Student: What surface does this nanobody cover on its target, an ankyrin repeat protein from Faunusvirus sp.?

The target sequence is: MNARVAAFAKLVCSHDEQGCLKYIDKYDDFYNAIHIDNDVNMLQLACAHILNRVAIALIDKKCDLAYQNKYGLTSIMYASWYGLTNVVSYIIDKSTDITIRTTQDGTSEIMML

The starting nanobody is: QVQLQESGGGLVQAGGSLRLSCAASGRTLRIATMGWFRQAPGKEREFVATIILAFGITYYTDSVKGRFTISRDNAKNTVYLQMNSLKPDDTAVYYCAATNRLTPLDSPSVDGIYWGQGTQVTVSS

In silico complex, binder last:
């Protein structure tokens, strides 16, 4: 596991928004990593901890917006559920294709918008 | 501030079926995930099935796949566990669980779990 991924995840989990933002500015080799414990990428993790500015910063660093974890969940689903409406809008603006990705039971990303 | 009430437990012969219900009340607007756990005498509480309510995504422990089906009725804030082809090893107290977190409820150690009081399921041979 990349030591940078583990350190960043700790900052996210402790809700250290400024620490997260500084880390994103300083390092560039962890944005698309998957957190082992819960199969989320860094953008999904930031959304799940309601870190709006951190999520926006990760999107600007080209974190994978299309990643679907083993539970069928994408970043826009996390942002939508946790009420990060500006992050939802930003994901839409930055996506070249908000292709409808079907969950196991047929629910799509767009149905949450 | 969420209360969970299980029902539908009872005694059934092996090979039979039961349907458990779990009704949520109180501050239910932000419940993301519900699930079922079970605890047999002398054993630890173990994961059975979970459903992410908004998306209908389901996940099952291996020993119940193909036999148990979790489903939801979001209008009633209720989840169901349809248990078919029951075996004596399925005998346990079944607990409903809920969380506000958008994650499968696949471990009893997840922070912020609301628990029901449990309902007994007994499968005789």
């Amino acid at each position: 596991m990349n030591a940078r991924v583990a350190a960043f995840a700790k900052l996210v989990c402790s809700h250290d928004e400024q620490g997260c933002l500084k880390y994103i500015d300083k390092y560039d080799d962890f944005y698309n990593a998957i957190h082992i414990d819960n199969d989320v990428n860094m953008l999904q993790l930031a959304c799940a901890h309601i870190l709006n500015r951190v999520a926006i910063a990760l999107i600007d660093k080209k974190c994978d917006l299309a990643y679907q974890n083993k539970y069928g969940l994408t970043s826009i689903m996390y942002a939508s559920w946790y009420g990060l409406t500006n992050v939802v809008s930003y994901i839409i603006d930055k996506s070249t294709d908000i292709t409808i990705r079907t969950t196991q039971d047929g629910t799509s990303e767009i149905m949450m918008l | 501030q969420v209360q969970l009430q299980e029902s539908g437990g009872g005694l059934v012969q092996a090979g039979g079926s039961l349907r458990l219900s779990c009704a949520a009340s109180g501050r239910t607007l932000r419940i993301a995930t519900m699930g079922w756990f079970r605890q047999a005498p002398g054993k630890e509480r173990e994961f059975v099935a979970t459903i992410i309510l908004a998306f209908g995504i389901t996940y099952y422990t291996d020993s119940v796949k193909g036999r148990f089906t979790i489903s939801r009725d979001n209008a009633k804030n209720t989840v169901y566990l349809q248990m078919n082809s029951l075996k004596p090893d399925d005998t346990a107290v079944y607990y409903c669980a809920a969380t506000n977190r958008l994650t499968p409820l696949d471990s009893p150690s997840v922070d912020g779990i609301y628990w029901g009081q449990g309902t007994q399921v007994t499968v005789s041979s």

Tutor: It covers a largely hydrophobic patch: the target's Y71 and L73 in a loop, M77, Y78, W81 and Y82 on helical surface, and M112. Numbering runs sequentially along each chain, without an antibody scheme. Every structure and outcome here is computed, not measured. Each mutant is compared with the parent, the best design so far.

Student: Suppose the binder carries F55M/P104Y. Would it bind more poorly?

Tutor: Yes, it is predicted to. In the parent, F55 in CDR2 rests on target L73, M77 and M112, and P104 in CDR3 on target Y71. The mutant has no reliable pose, so either the lost aromatic ring or the bulky tyrosine could be responsible.

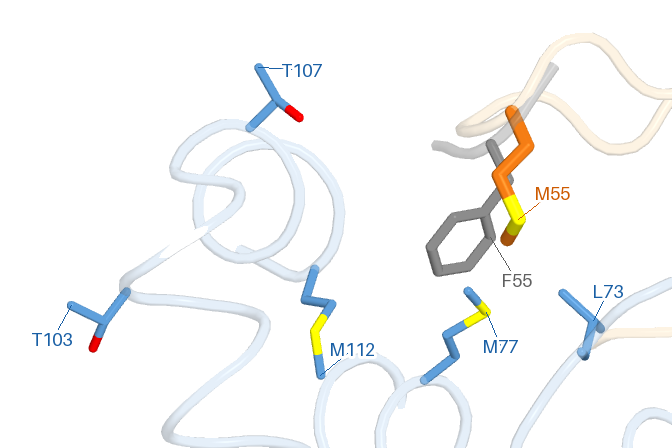
F55M beside target L73, M77 and M112, with the old side chain gray, the new one orange and target residues blue. Dashes in these pictures mark polar contacts in a single prediction; the description keeps to bonds found in a majority of the models.

Student: Does P104V alone make it a weaker binder?

Tutor: Not weaker, just equivalent in the prediction. Valine lies against target Y71 as proline does, suggesting that either small hydrocarbon serves. Binder R30 loses its hydrogen bond to the backbone of target W81 without evident net cost. The parent stays.

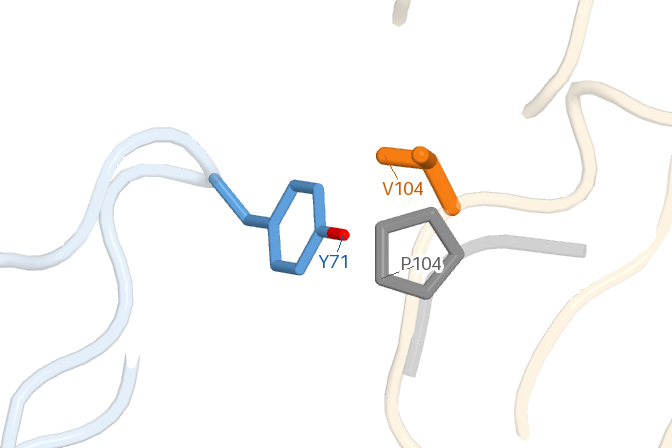
P104V beside target Y71.

Student: Is R30L/L102F affinity-enhancing, affinity-reducing or neutral?

Tutor: Predicted affinity-reducing. Leucine cannot replace the side-chain hydrogen bond from R30 in CDR1 to target W81. L102 in CDR3 nestles among target L73, Y78, W81 and Y82, where phenylalanine may fit badly. Without a dependable pose, both explanations are tentative.

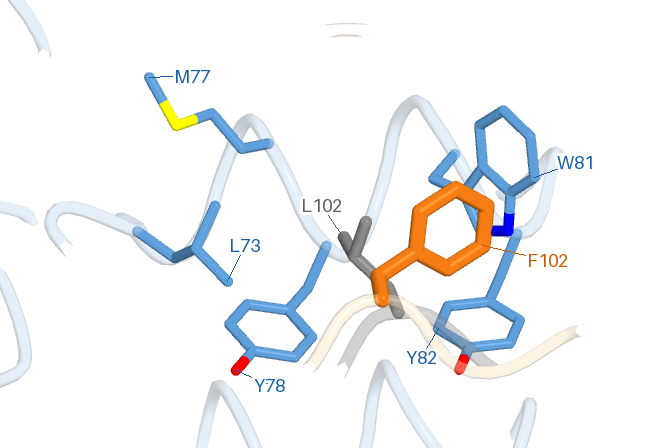
L102F overlaid on the parent's pose, among target L73, Y78, W81 and Y82.

Student: Would N100V/L102Y give a poorer binder?

Tutor: Yes, a poorer one is expected, and its placement is uncertain. Binder N100 only grazes target W81 and Y82, whereas L102 is well surrounded. I suspect the ring at 102 again, but valine could contribute.

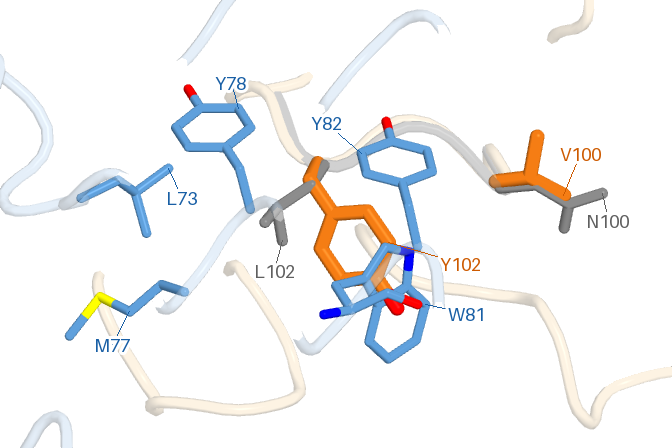
L102Y and N100V overlaid on the parent's pose, near target Y78, W81 and Y82.

Student: I wonder whether I52F weakens binding.

Tutor: It is predicted to strengthen it. Isoleucine at this CDR2 position touches only target L73, while phenylalanine reaches Y71 too, and binder I57 gains contact with target M77. The broader ring seems to span the aromatic and aliphatic parts of the loop. This becomes the parent.

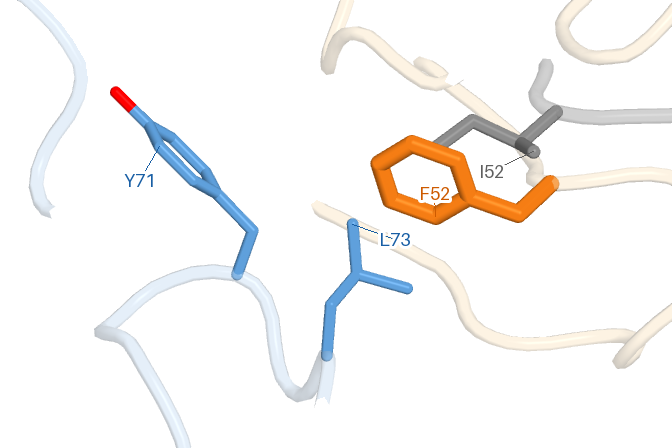
I52F beside target Y71 and L73.

Student: How would you classify A54S/T58R/L102M?

Tutor: As reducing predicted affinity, with no trustworthy pose. Serine adds polarity where binder A54 meets target W81 and M112, arginine adds charge where T58 skims target Q104, and methionine replaces the branched L102 with a floppier chain. Their effects cannot be separated.

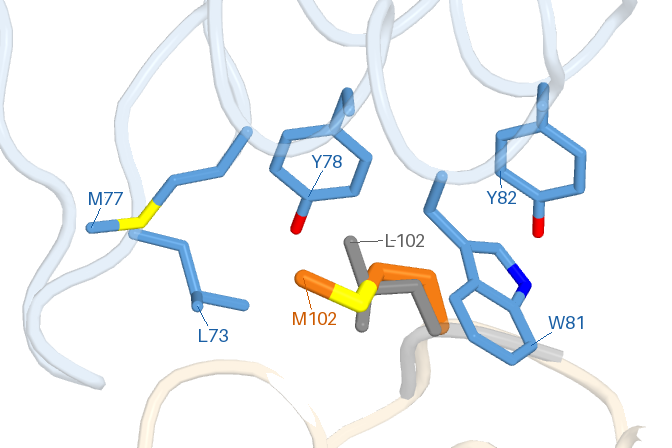
L102M among target L73, Y78, W81 and Y82.

Student: Suppose F55V/G56R were present. Would binding suffer?

Tutor: Yes, in the model. Binder F55 now lies on target M77, E109 and M112, a spread that valine may be too short to cover. G56 only brushes target T103 and Q104, but replacing glycine can strain a loop. The mutant's pose is too uncertain to decide.

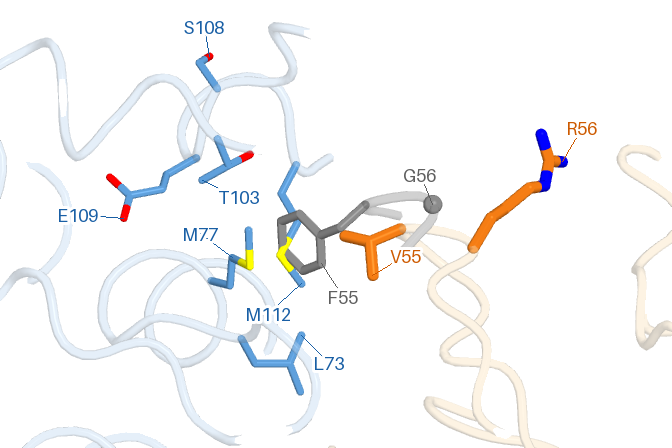
F55V and G56R near target M77, T103, E109 and M112.

Student: Is the binder weaker with R30W/F55V?

Tutor: Yes, predicted weaker, again without a settled pose. Besides shrinking F55, this removes an arginine that both leans on target W81 and hydrogen-bonds to its backbone. F55V is common to both of these mutants but never appears alone.

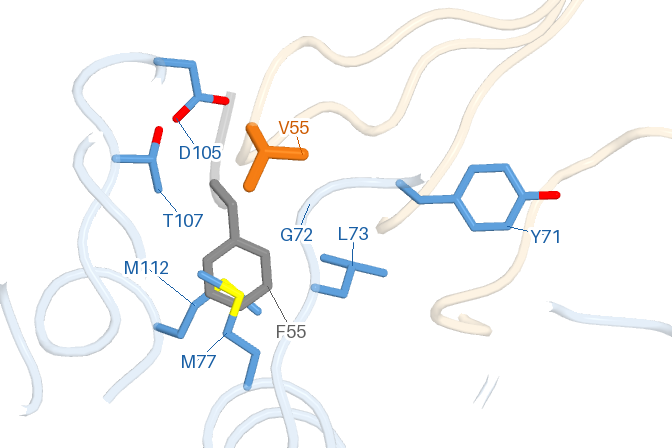
F55V near target L73, M77 and M112.

Student: Which class does A32Y/D106M fall into?

Tutor: Strongly affinity-reducing, by prediction. Binder A32 in CDR1 sits against target W81, perhaps leaving no room for tyrosine. D106 in CDR3 touches and hydrogen-bonds to target Y71, a polar role that suits methionine poorly. No reliable pose emerges to confirm either idea.

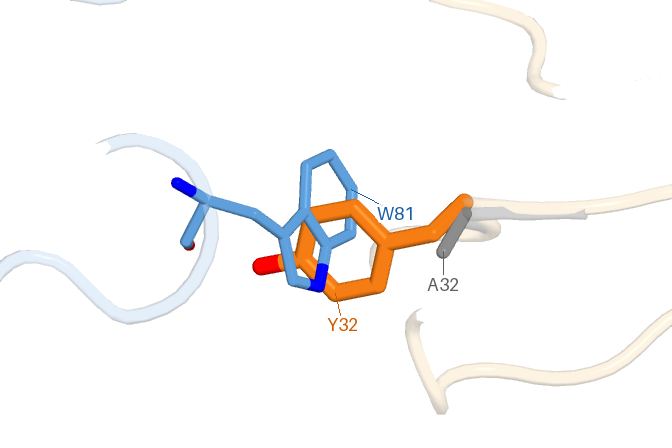
A32Y overlaid on the parent's pose, beside target W81.

Student: With R101D/T103M, would it be a poorer binder?

Tutor: No, a better one is predicted. In CDR3, R101 hardly reaches target Y82, while aspartate, a good acceptor for a tyrosine hydroxyl, hydrogen-bonds to it. Binder T103 has no consistent contact, and methionine just grazes target N38. The new bond is a plausible cause, though it is not isolated. Both substitutions enter the parent.

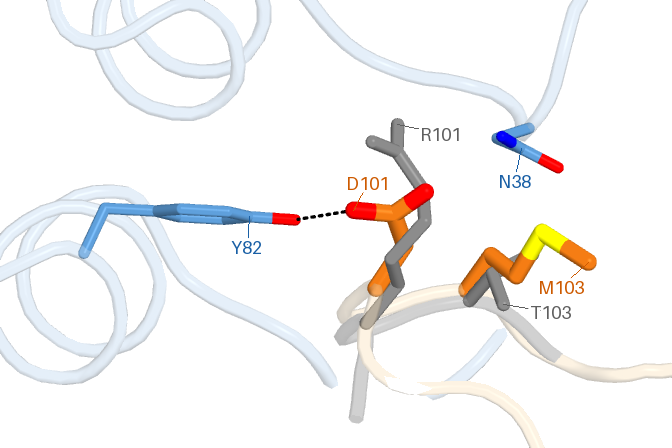
R101D and T103M with target Y82 and N38.

Student: Can you tell me whether P104A/L105I weakens binding?

Tutor: The modelled binding is stronger, in fact. Alanine gives up proline's contacts with target N38 and Y71, but I105 meets Y71, which L105 does not steadily do. The pose shifts, bringing binder Y59 onto target K70 and binder M103 onto target N38 and V40. Removing proline may let CDR3 settle differently. The pair is carried forward.

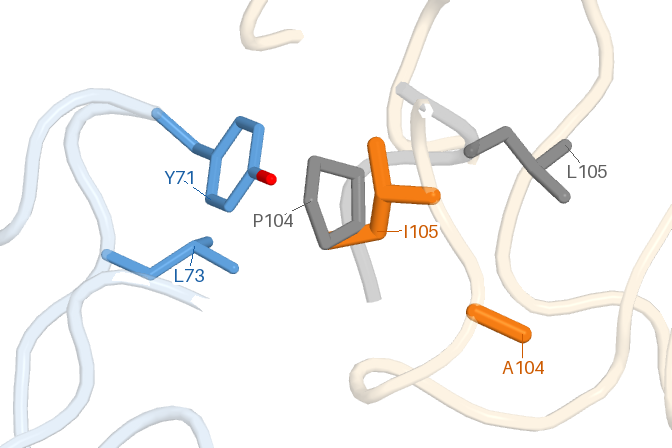
P104A and L105I near target Y71 and L73, with the old binder overlaid on the new pose.

Student: Classify I57F/T99K for me.

Tutor: Neutral in the prediction, so the parent stands. Phenylalanine keeps the contact of I57 with target M77 and adds L73, while position 99 stays off the interface. Binder D101 trades its hydrogen bond to target Y82 for packing, and L102 gains a backbone bond to target Y78. Gains and losses may cancel.

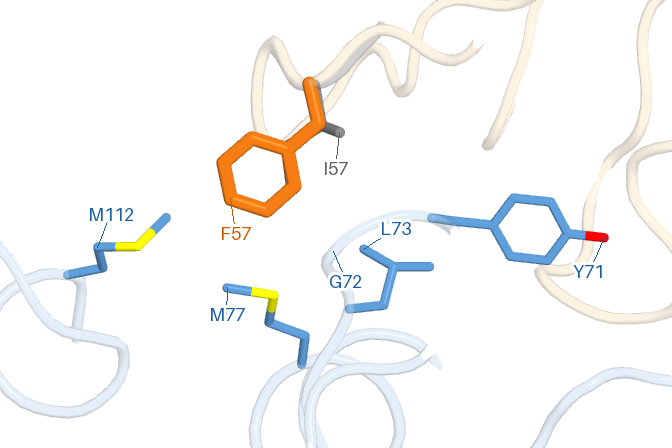
I57F near target L73 and M77.

Student: Suppose it had I31L/T58P/N100T. Poorer?

Tutor: No, it is expected to be about as good, and the parent is unchanged. Binder residue 31 skims target W81 either way, and P58 just reaches target Q104. T100 loses the backbone hydrogen bond of N100 to W81, and binder R30 loses its hold there too. The contacts do not explain why this costs so little.

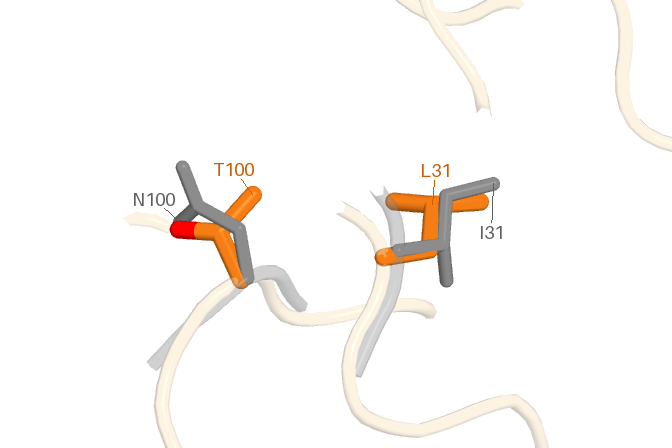
N100T and I31L, with the old binder overlaid on the new pose and no target residue close enough to draw.

Student: Does F52Y/Y59L make it weaker?

Tutor: Yes, far weaker by prediction. Y52 still touches target Y71 and L73, but L59 keeps only Y71, losing the contact of Y59 with target K70. The added hydroxyl at 52 may sit badly on a greasy surface, or leucine may lack the reach at 59.

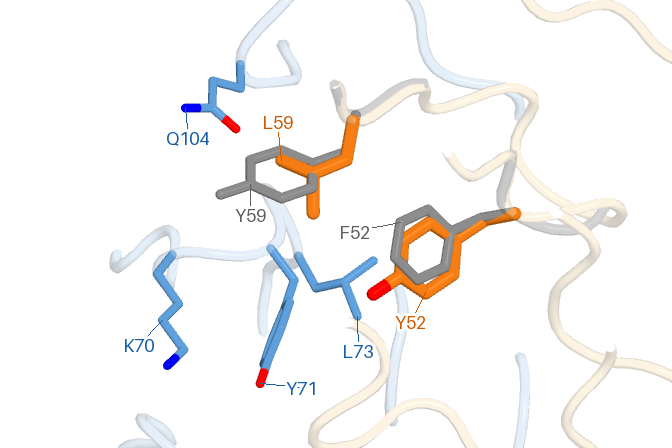
F52Y and Y59L near target K70, Y71 and L73, with the old binder overlaid on the new pose.

Student: Where does I31L/G56D/N100T fall?

Tutor: It is predicted to enhance affinity and becomes the parent. L31 and T100 only brush target W81, with the backbone bond at 100 lost again, and D56 makes no steady contact. Binder M103 gains a backbone hydrogen bond to target N38, while L102 leaves target L73. Having G56D in place of T58P distinguishes this from the earlier neutral triple, but any effect looks indirect.

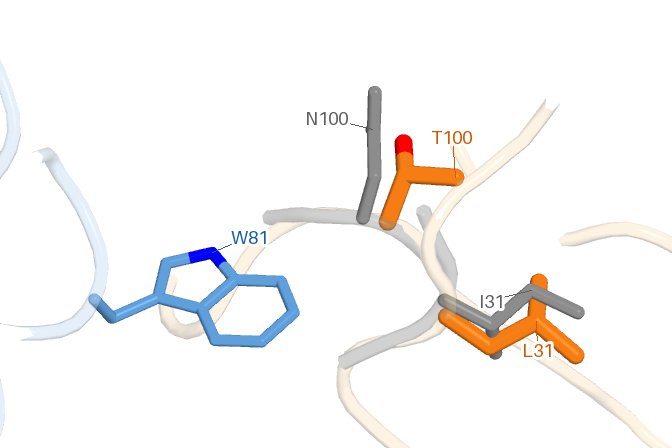
N100T and I31L near target W81.

Student: Would R30V/A32V leave a poorer binder?

Tutor: Yes, a much poorer one in the model. V30 loses both the packing and the hydrogen bond of arginine at target W81. V32 still touches W81, and binder F55 gains target M112. Since two neutral mutants also lack that R30 bond, the extra bulk at 32 may matter as well.

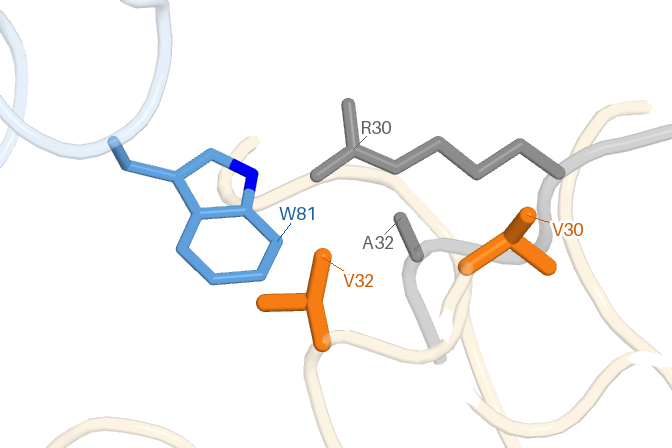
A32V and R30V beside target W81.

Student: I wonder whether I57F on its own weakens this parent.

Tutor: Yes, predicted binding falls sharply. Isoleucine touches only target M77, while phenylalanine also meets target G72, L73, T103 and T107, so more contact is not necessarily better. I57F is neutral alongside T99K in the previous parent, which suggests its effect depends on context. The contacts alone do not explain the drop.

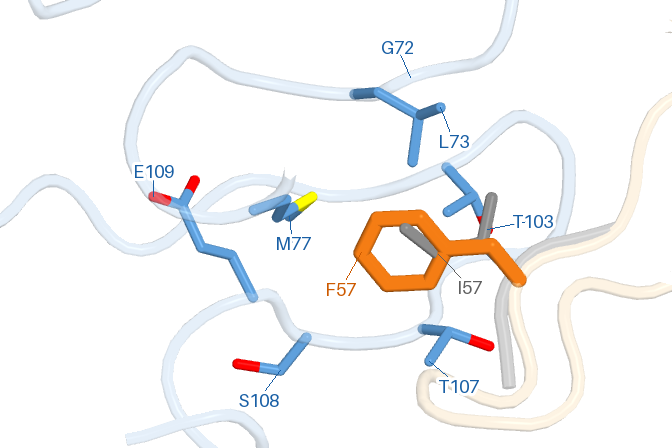
I57F near target G72, L73, M77, T103 and T107, with the old binder overlaid on the new pose.

Student: How does F52L/D106F classify?

Tutor: As a large predicted loss of affinity. L52 keeps target L73 but loses Y71. F106 still touches Y71 but cannot form aspartate's hydrogen bond to it, or its salt bridge with target K70. Binder I105 also leaves Y71, and R30 and M103 lose their hydrogen bonds, so the damage appears to spread.

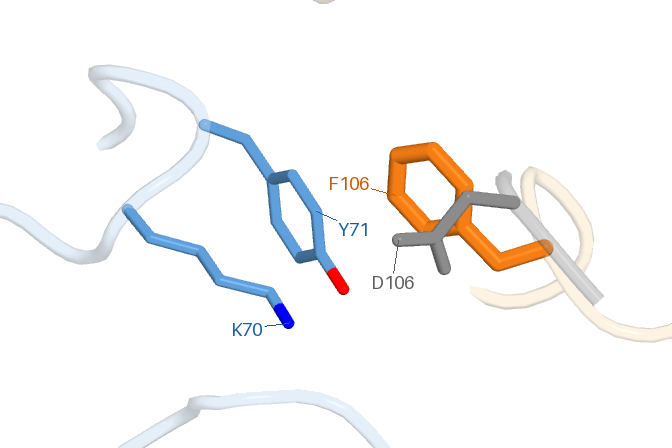
D106F beside target K70 and Y71.

Student: Suppose F52I/M103S were present. Would it bind more poorly?

Tutor: Yes, that is the prediction. I52 loses target Y71, reversing the earlier gain. Binder M103 lies on target N38, V40 and A48, with a backbone bond to N38, whereas the short, polar serine merely grazes N38 and Y82. Binder R30 also lets go of target W81. Both substitutions plausibly contribute.

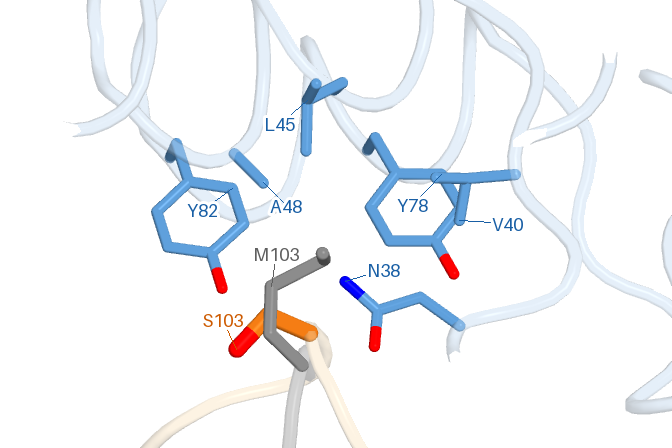
M103S near target N38, V40, A48 and Y82.

Student: Which design comes out best overall?

Tutor: The one carrying I31L/I52F/G56D/N100T/R101D/T103M/P104A/L105I. It is predicted to bind far better than the start, with a confidently modelled interface.

Its sequence is: QVQLQESGGGLVQAGGSLRLSCAASGRTLRLATMGWFRQAPGKEREFVATIFLAFDITYYTDSVKGRFTISRDNAKNTVYLQMNSLKPDDTAVYYCAATTDLMAIDSPSVDGIYWGQGTQVTVSS

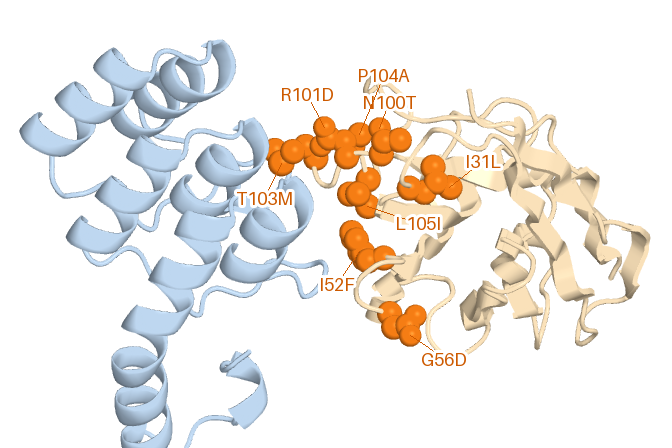
The final complex, with the target pale blue, the binder pale orange and side chains that differ from the start as orange spheres.

Student: So what does this target want from a binder?

Tutor: The predictions favor a fitted hydrophobic center with polar partners around it. Phenylalanine at binder position 52 spans target Y71 and L73, the one gain traced to a single substitution. Binder F55 and I57 cover target M77, and L102 fits among target Y78, W81 and Y82. Target W81 is met by the small A32 and A54 and the long R30.

Around that center, they favor aspartate at binder 101 for target Y82 and at 106 for target K70 and Y71, supported by binder Y59 and I105. A long hydrophobic chain at binder 103 reaches target V40 and A48.

They disfavor phenylalanine at 57 in the final design, aliphatic residues at 52, and mutants that enlarge A32, replace F55 or L102, or remove the charge at 30 or 106. Most of those warnings come from combined substitutions, so they are less certain for any one position.